# Reading a nanobody interface with a BRCT domain-containing protein

The starting design is a 121-residue nanobody (VHH) that sits against strands and loops of a BRCT domain-containing protein from Halobacteriales, using its three CDR loops and part of its framework. Nothing was tested at the bench: structures and binding effects alike are model predictions.

Target sequence, possibly one domain of the protein: MGTALTDSKEKPDTRLPMTYVSHTVRSLCRDPIPDETVRLVLTFGEDASSGKIAEAVESLGGEVVRELQFDRLLVEVDQSELDAVCELDGVTAVETDAVLDQT

Starting nanobody: QVQLQESGGGLVQAGGSLRLSCAASGRGFRLNYMGWFRQAPGKEREFVAAISRSSGFTNYADSVKGRFTISRDNAKNTVYLQMNSLKPEDTAVYYCAAETIDEDGNLSNYWGQGTQVTVSS

Predicted starting complex, target first:
Amino acid sequence: MGTALTDSKEKPDTRLPMTYVSHTVRSLCRDPIPDETVRLVLTFGEDASSGKIAEAVESLGGEVVRELQFDRLLVEVDQSELDAVCELDGVTAVETDAVLDQT
Amino acid sequence: QVQLQESGGGLVQAGGSLRLSCAASGRGFRLNYMGWFRQAPGKEREFVAAISRSSGFTNYADSVKGRFTISRDNAKNTVYLQMNSLKPEDTAVYYCAAETIDEDGNLSNYWGQGTQVTVSS
């Protein structure tokens, strides 16, 4: 996989470690509804602690719903905070709840 | 409702390789995530690797990054763990784990019975 080569697809360089953000989450980031929340599944790296990530979510006004297998947390956040959640230190993936992220 | 069957464990010399497989079977489920945990004698079970069924996103414990590779075959509901450059520290029972979605969208977790991996020096 090389760099992005088209003007319509000039996305960030894929050679660097990046947070994976699912299509559904990307769509919500582009058009959030400020009065609505969304449930997200956050995957975190081994060097990150679930406690620190939980604190970060709560500082954004979100709620930790529960811990999931495979180093993941189920959280609920205001849609206006999605960009900040995707940038949290230690988070390697952001997806919606499995029910919402079907395709 | 869901059964997980591991295979591929065994005895190997340090520096060697093994490939584990885990096949999921059953009715009325859809896989969401599958992965591997391991437990050495006297230690707590620890995460090794996982892969998302839909996106193919993978996640690894730092202790295995660069040496282990998880992959999937969605048509067979199977995941594989290719373990290279094995060290005695990798000796453990390896457990397959799956997160499934039922027809109502509810998540459930399942575990295999485990397969022994022993790495001799």

Numbering is sequential along each chain, not by an antibody scheme. Binder Y33, F37, F47, A50 and A97 surround target F70. Binder Y33 also hydrogen-bonds to target E95, and binder E99 forms a salt bridge with target R72.

Every replacement is in the binder. Each step is built on and compared with the current lead, initially the starting design, and only improvements carry forward.

## Step 1

Binder S55 grazes target Y20 and E95, F57 packs against target Y20 and A93, and N109 against target Q69. What does S55R+F57E+N109V do?

It is expected to reduce affinity, and no reliable pose emerges. Trading an aromatic ring for a charge may spoil the packing at target Y20.

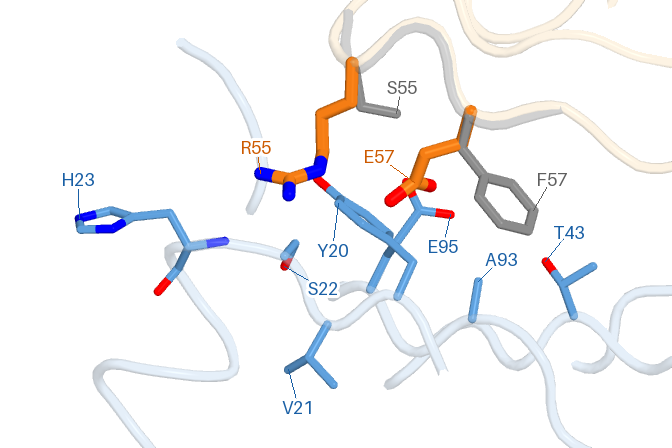
F57E and S55R overlaid on the earlier pose near target Y20, A93 and E95, with old side chains gray, new ones orange and target residues blue. Only one of the repeated predictions is pictured each time, with dashes for its possible hydrogen bonds; the discussion ignores those that don't recur across predictions.

## Step 2

Binder Y33 contacts target F70, R72 and E95, while M34 brushes target F70. How does Y33F+M34K fare?

Affinity is expected to fall, with the pose uncertain. Position 34 usually faces the nanobody's core, where lysine may fit poorly.

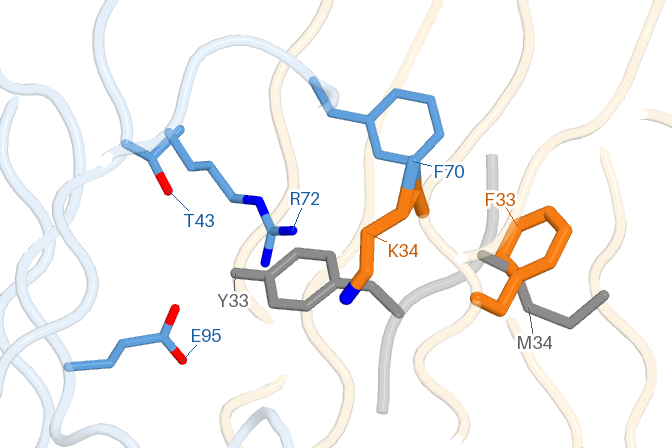
Y33F and M34K near target F70, R72 and E95.

## Step 3

Binder Y33, M34 and F57 sit as before, and CDR2's R53 has no lasting contact. What about Y33H+M34Y+R53W+F57Y?

This set is expected to enhance affinity greatly and becomes the current lead. H33 keeps the packing on target F70 and R72, and Y57 adds target T43. Binder E99 loses its salt bridge, but S52 now hydrogen-bonds to target R72 and E95, and N59 to target R72. The smaller histidine may make room for this network, though no replacement is tested alone.

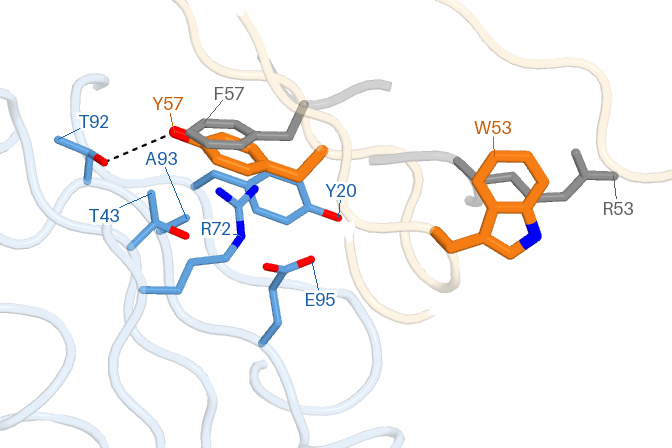
F57Y and R53W near target Y20, T43 and A93.

## Step 4

In CDR3, E103 has no stable contact, G105 grazes target V99, and L107 rests on target R66 and V99. What follows from E103D+G105A+L107E?

Enhanced affinity is expected, making this the current lead. D103 brushes target R39, A105's backbone hydrogen-bonds to target R66, and E107 packs against that arginine. Acidic side chains plausibly suit this positive patch.

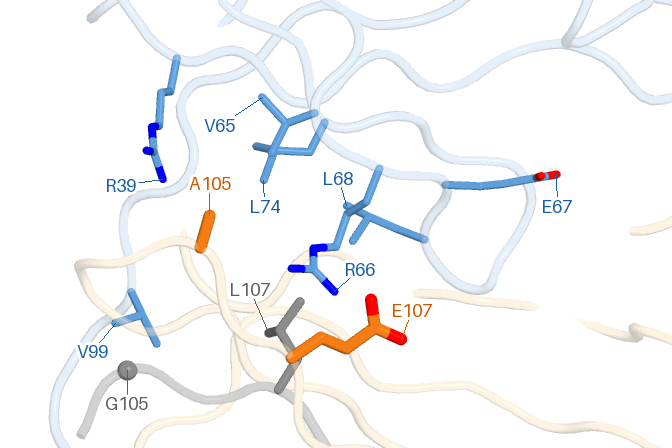
L107E and G105A near target R39, R66 and V99.

## Step 5

Binder H33 packs against target V41, F70 and R72, W53 grazes target L100, and A105's backbone bonds to target R66. What does H33Y+W53M+A105G bring?

It is expected to reduce affinity sharply. The replaced positions keep their contacts and E107 gains a salt bridge to target R66, but S52 loses its bond to target R72. The larger tyrosine may disturb that network.

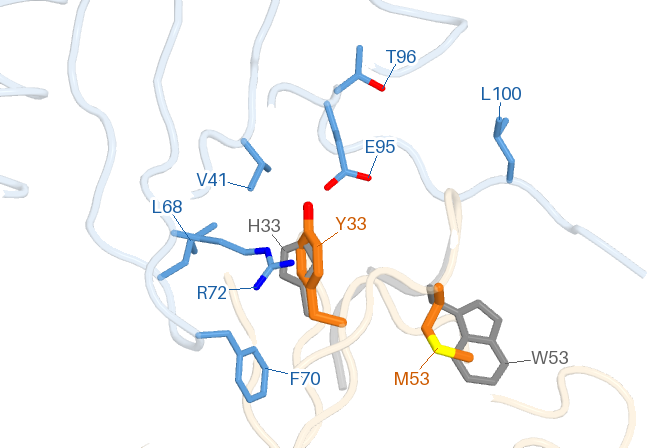
H33Y and W53M near target F70, R72 and L100.

## Step 6

Binder Y57 lies on target Y20, T43 and A93 and hydrogen-bonds to target T92. With H33 and A105 placed as above, how does H33Y+Y57F+A105G compare?

Expected affinity drops steeply, leaving no dependable pose. Phenylalanine cannot make the side-chain bond to target T92, but the other replacements also appeared in step 5 and may share the blame.

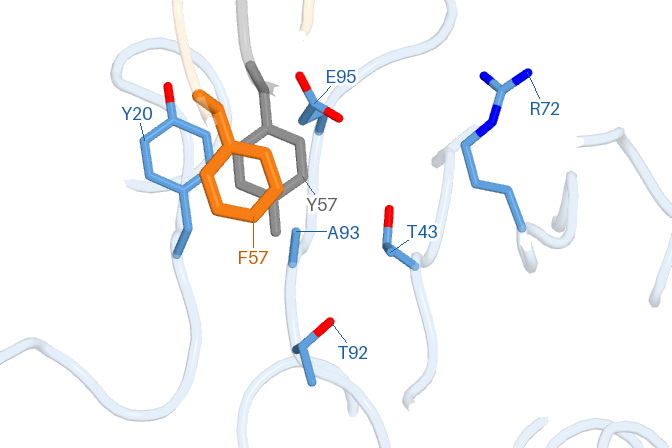
Y57F near target Y20, T43 and T92.

## Step 7

Binder F29 rests on target Q102, Y34 skims target F70, and S52 bonds to target R72 and E95. What happens with F29P+Y34V+S52N?

A large reduction in affinity is expected, and the pose is unresolved. Asparagine may be too long for serine's place, or proline may distort CDR1.

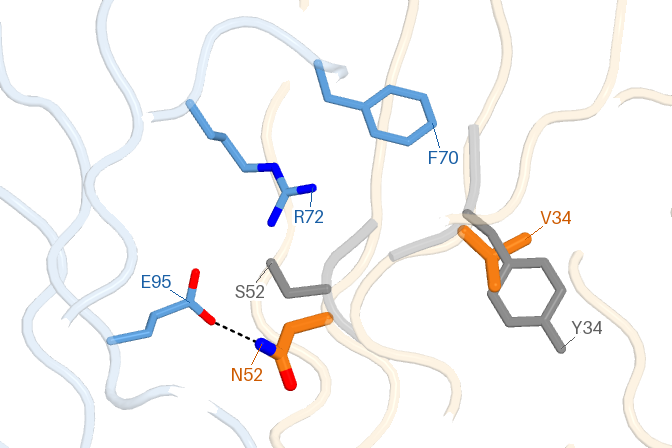
S52N and Y34V near target F70, R72 and E95.

## Step 8

Binder Y34 skims target F70, while E99 packs against target Q69 and F70 and bonds to the Q69 backbone. Where does Y34M+E99D lead?

The pair is expected to reduce affinity. D99 adds a bond to target Q69 but leaves target F70, and binder N109 loses its bond to target Q69. Aspartate may be too short here, and new CDR1 backbone bonds apparently do not compensate.

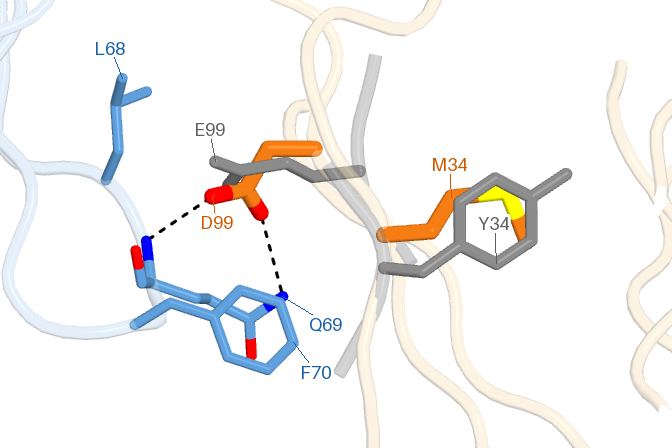
E99D and Y34M near target Q69 and F70.

## Step 9

Binder N32 bonds to target D97's backbone and packs on target V99, W53 grazes target L100, and A105 bonds to target R66. What of N32K+W53K+A105Y?

Affinity is expected to suffer badly, with no convincing pose. Lysine may break N32's bond, and tyrosine may crowd CDR3.

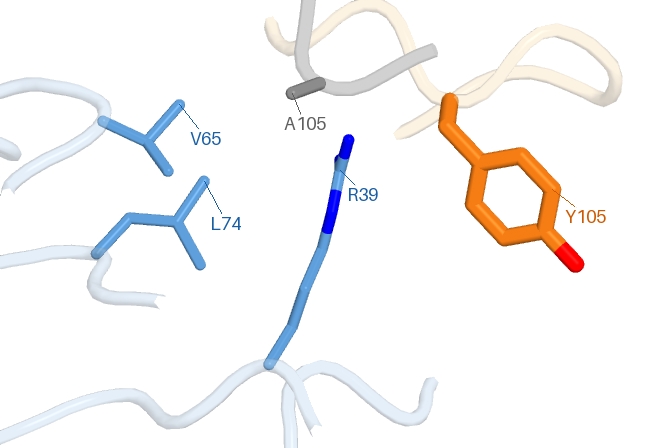
A105Y overlaid on the earlier pose near target R39, V65 and L74.

## Step 10

Binder L31 and D104 brush target V99 and R39 respectively, N59 bonds to target R72, and I101 packs against target L68 and L74. What does L31G+N59E+I101T+D104Y do?

It is expected to reduce affinity substantially. T101 gains bonds to target R39 and D97, but E59 sits near the like-charged target D71, and both it and S52 lose their bonds to target R72. Repulsion and a broken network are plausible causes.

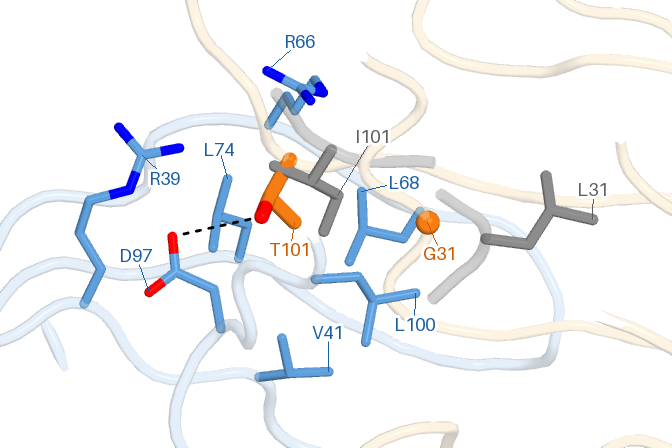
I101T and L31G near target R39, L68 and D97.

## Step 11

Binder S54 grazes target A98, N59 bonds to target R72, and E107 rests on target R66. How does S54I+N59K+E107T perform?

Much lower affinity is expected. I54 packs against target A98 and L100, and K59 forms a salt bridge with target D71, yet positions 52 and 59 again lose their bonds to target R72. Those bonds may matter more than charge pairing.

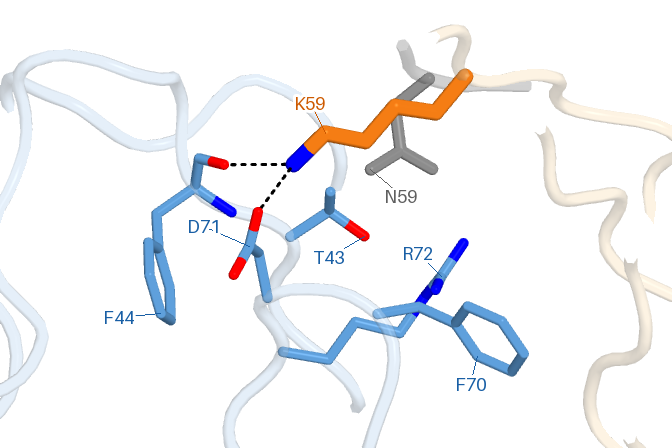
N59K near target F44, D71 and R72.

## Step 12

Binder S52 bonds to target R72 and E95, while D103 and D104 lightly touch target R39. What comes of S52D+D103A+D104N?

The trio is expected to reduce affinity heavily and gives no trustworthy pose. D52 might repel target E95, while CDR3 gives up negative charge near target R39.

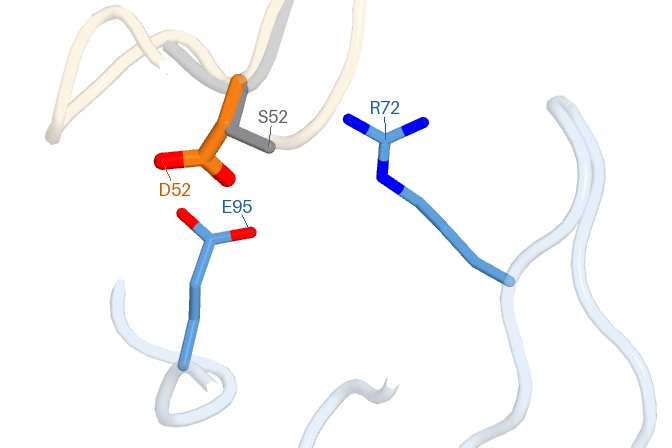
S52D overlaid on the earlier pose near target R72 and E95.

## Step 13

Binder Y34 and I51 brush target F70 and R72 respectively, and N109 packs against and bonds to target Q69. What is the effect of Y34E+I51G+N109G?

Affinity is expected to decline. G109 hardly reaches target Q69, and Y57 loses its bond to target T92. Replacing the normally inward-facing residues 34 and 51 may also loosen the loops.

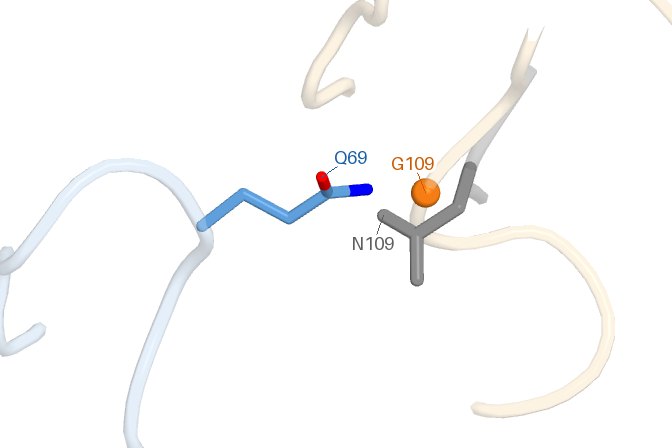
N109G beside target Q69.

## Step 14

Binder G35 lies just within reach of target F70, and A105's backbone bonds to target R66. What does G35M+A105E change?

It is expected to reduce affinity markedly. The pose shifts: M35 packs against target F70, binder F37 moves from that ring to target Q69, and E105 makes no lasting contact. Methionine probably fills space the ring needs.

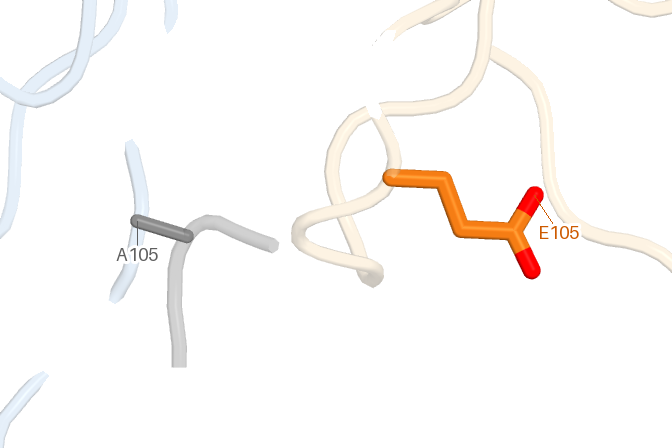
A105E with the old binder overlaid on the new pose and no target residue near enough to draw.

## Step 15

Binder G35 and A98 skim target F70, E99 contacts target Q69 and F70, and A105 bonds to target R66. How does G35L+A98G+E99R+A105K turn out?

A steep loss of affinity is expected, without a credible pose. Leucine may crowd target F70, and the added positive charges may repel nearby target arginines.

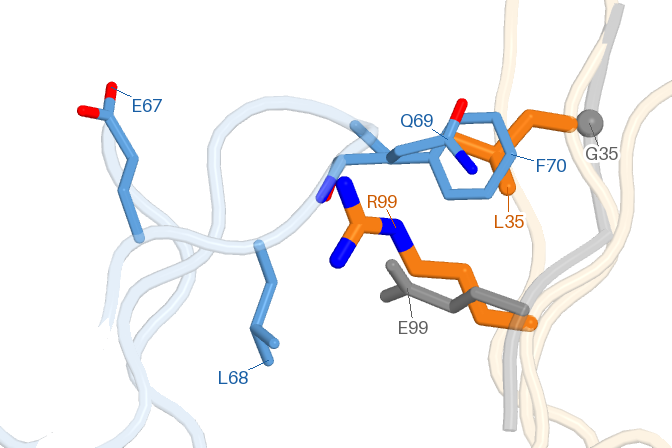
E99R and G35L overlaid on the earlier pose near target Q69 and F70.

## Step 16

Binder Y34 skims target F70, I101 packs against target L68 and L74, and A105 and E107 contact target R66. What about Y34M+I101A+A105G+E107L?

Expected affinity falls a long way, and the pose is unclear. Alanine may offer too little packing, while leucine removes a charge suited to target R66.

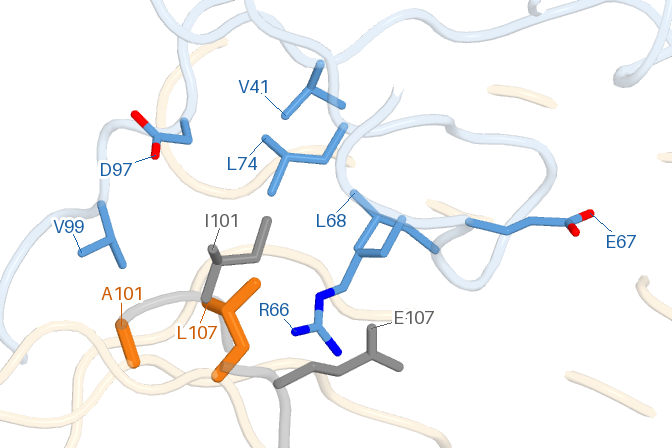
I101A and E107L overlaid on the earlier pose near target R66, L68 and L74.

## Step 17

Binder R30 packs on target V99 and forms a salt bridge with target D101, while I101 rests on target L68 and L74. What does R30P+I101T do?

The pair is expected to enhance affinity and becomes the current lead. P30 gives up the salt bridge but packs against target V99 and L100, perhaps stiffening CDR1. T101 packs against target L68 and D97, and its backbone bonds to target R39. Step 10 also contained I101T, which suggests its companions caused that loss.

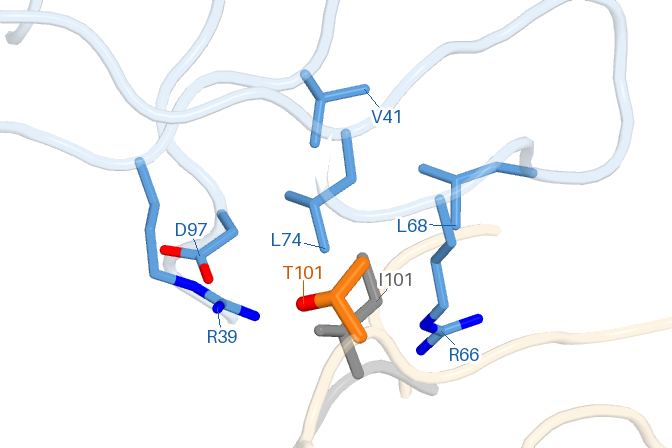
I101T near target R39, L68 and D97.

## Step 18

Binder L31 grazes target V99, A50 packs on target F70, S54 bonds to target A98's backbone, and Y57 bonds to target T92. How does L31Q+A50R+S54T+Y57F fare?

It is expected to reduce affinity severely, with no settled pose. Arginine probably crowds target F70, and Y57's hydroxyl is again removed.

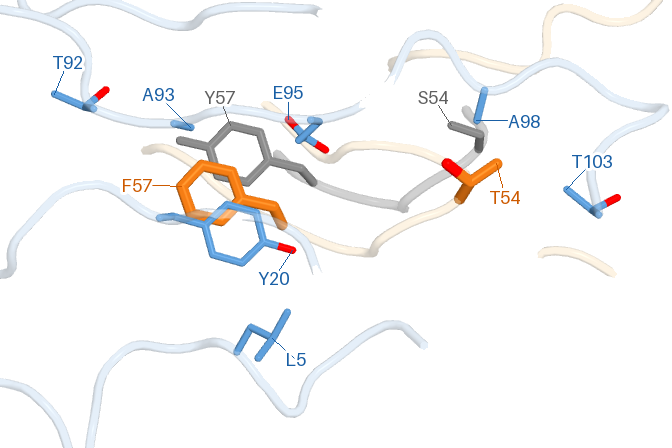
Y57F and S54T near target Y20, T92 and A98.

## Step 19

Binder G35 and I51 brush target F70 and R72 respectively, S54 bonds to target A98, and N109 to target Q69. What follows from G35E+I51P+S54K+N109E?

Affinity is expected to be far lower, and the pose is indeterminate. Glutamate may bury a charge beside target F70, and proline may disrupt the strand entering CDR2.

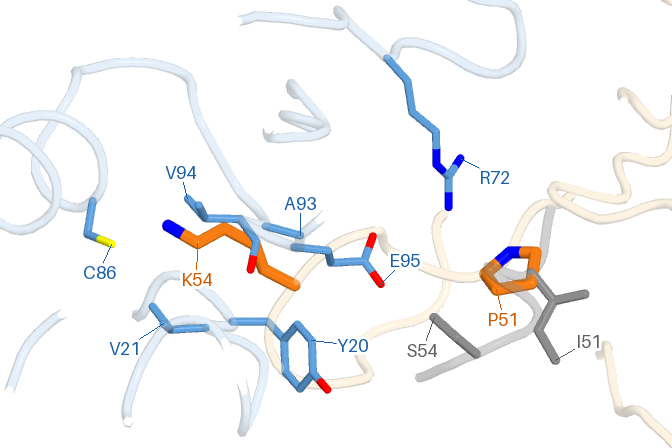
S54K and I51P overlaid on the earlier pose near target Y20, R72 and E95.

## What this target wants

The best design comes from step 17 and carries R30P+Y33H+M34Y+R53W+F57Y+I101T+E103D+G105A+L107E. Its interface is confidently modelled, and its expected affinity is far above that of the start.

Final nanobody: QVQLQESGGGLVQAGGSLRLSCAASGRGFPLNHYGWFRQAPGKEREFVAAISWSSGYTNYADSVKGRFTISRDNAKNTVYLQMNSLKPEDTAVYYCAAETTDDDANESNYWGQGTQVTVSS

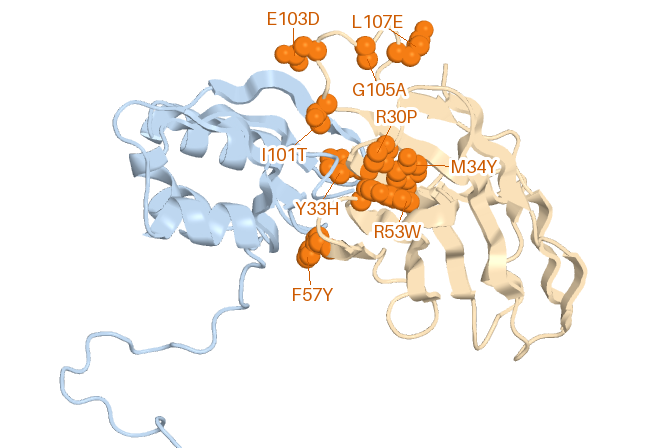
The final complex, with the target pale blue, the binder pale orange and side chains that differ from the start as orange spheres.

Replacements always came in groups, so individual preferences are inferences. The predictions favor a pocket for target F70 lined by binder H33, F37, F47, A50, A97 and E99, with 35 and 50 kept small. They favor compact, neutral hydrogen-bonding residues, S52 and N59, at target R72, with S52 and S55 also bonding to target E95. Binder Y57 supplies both a ring for target Y20 and a hydroxyl for target T92.

Around this center, they favor binder P30, N32 and S54 along the target's D97 to L100 loop, E99 and N109 at target Q69, T101 against target L68, and acidic CDR3 residues near target R39 and R66, where D103 forms a salt bridge with the former.

They disfavor bulk at binder 35, 50 or 105, either charge at 59, and anything larger than serine at 52. A new salt bridge appears to be a poor trade when it costs the hydrogen bonds around target R72.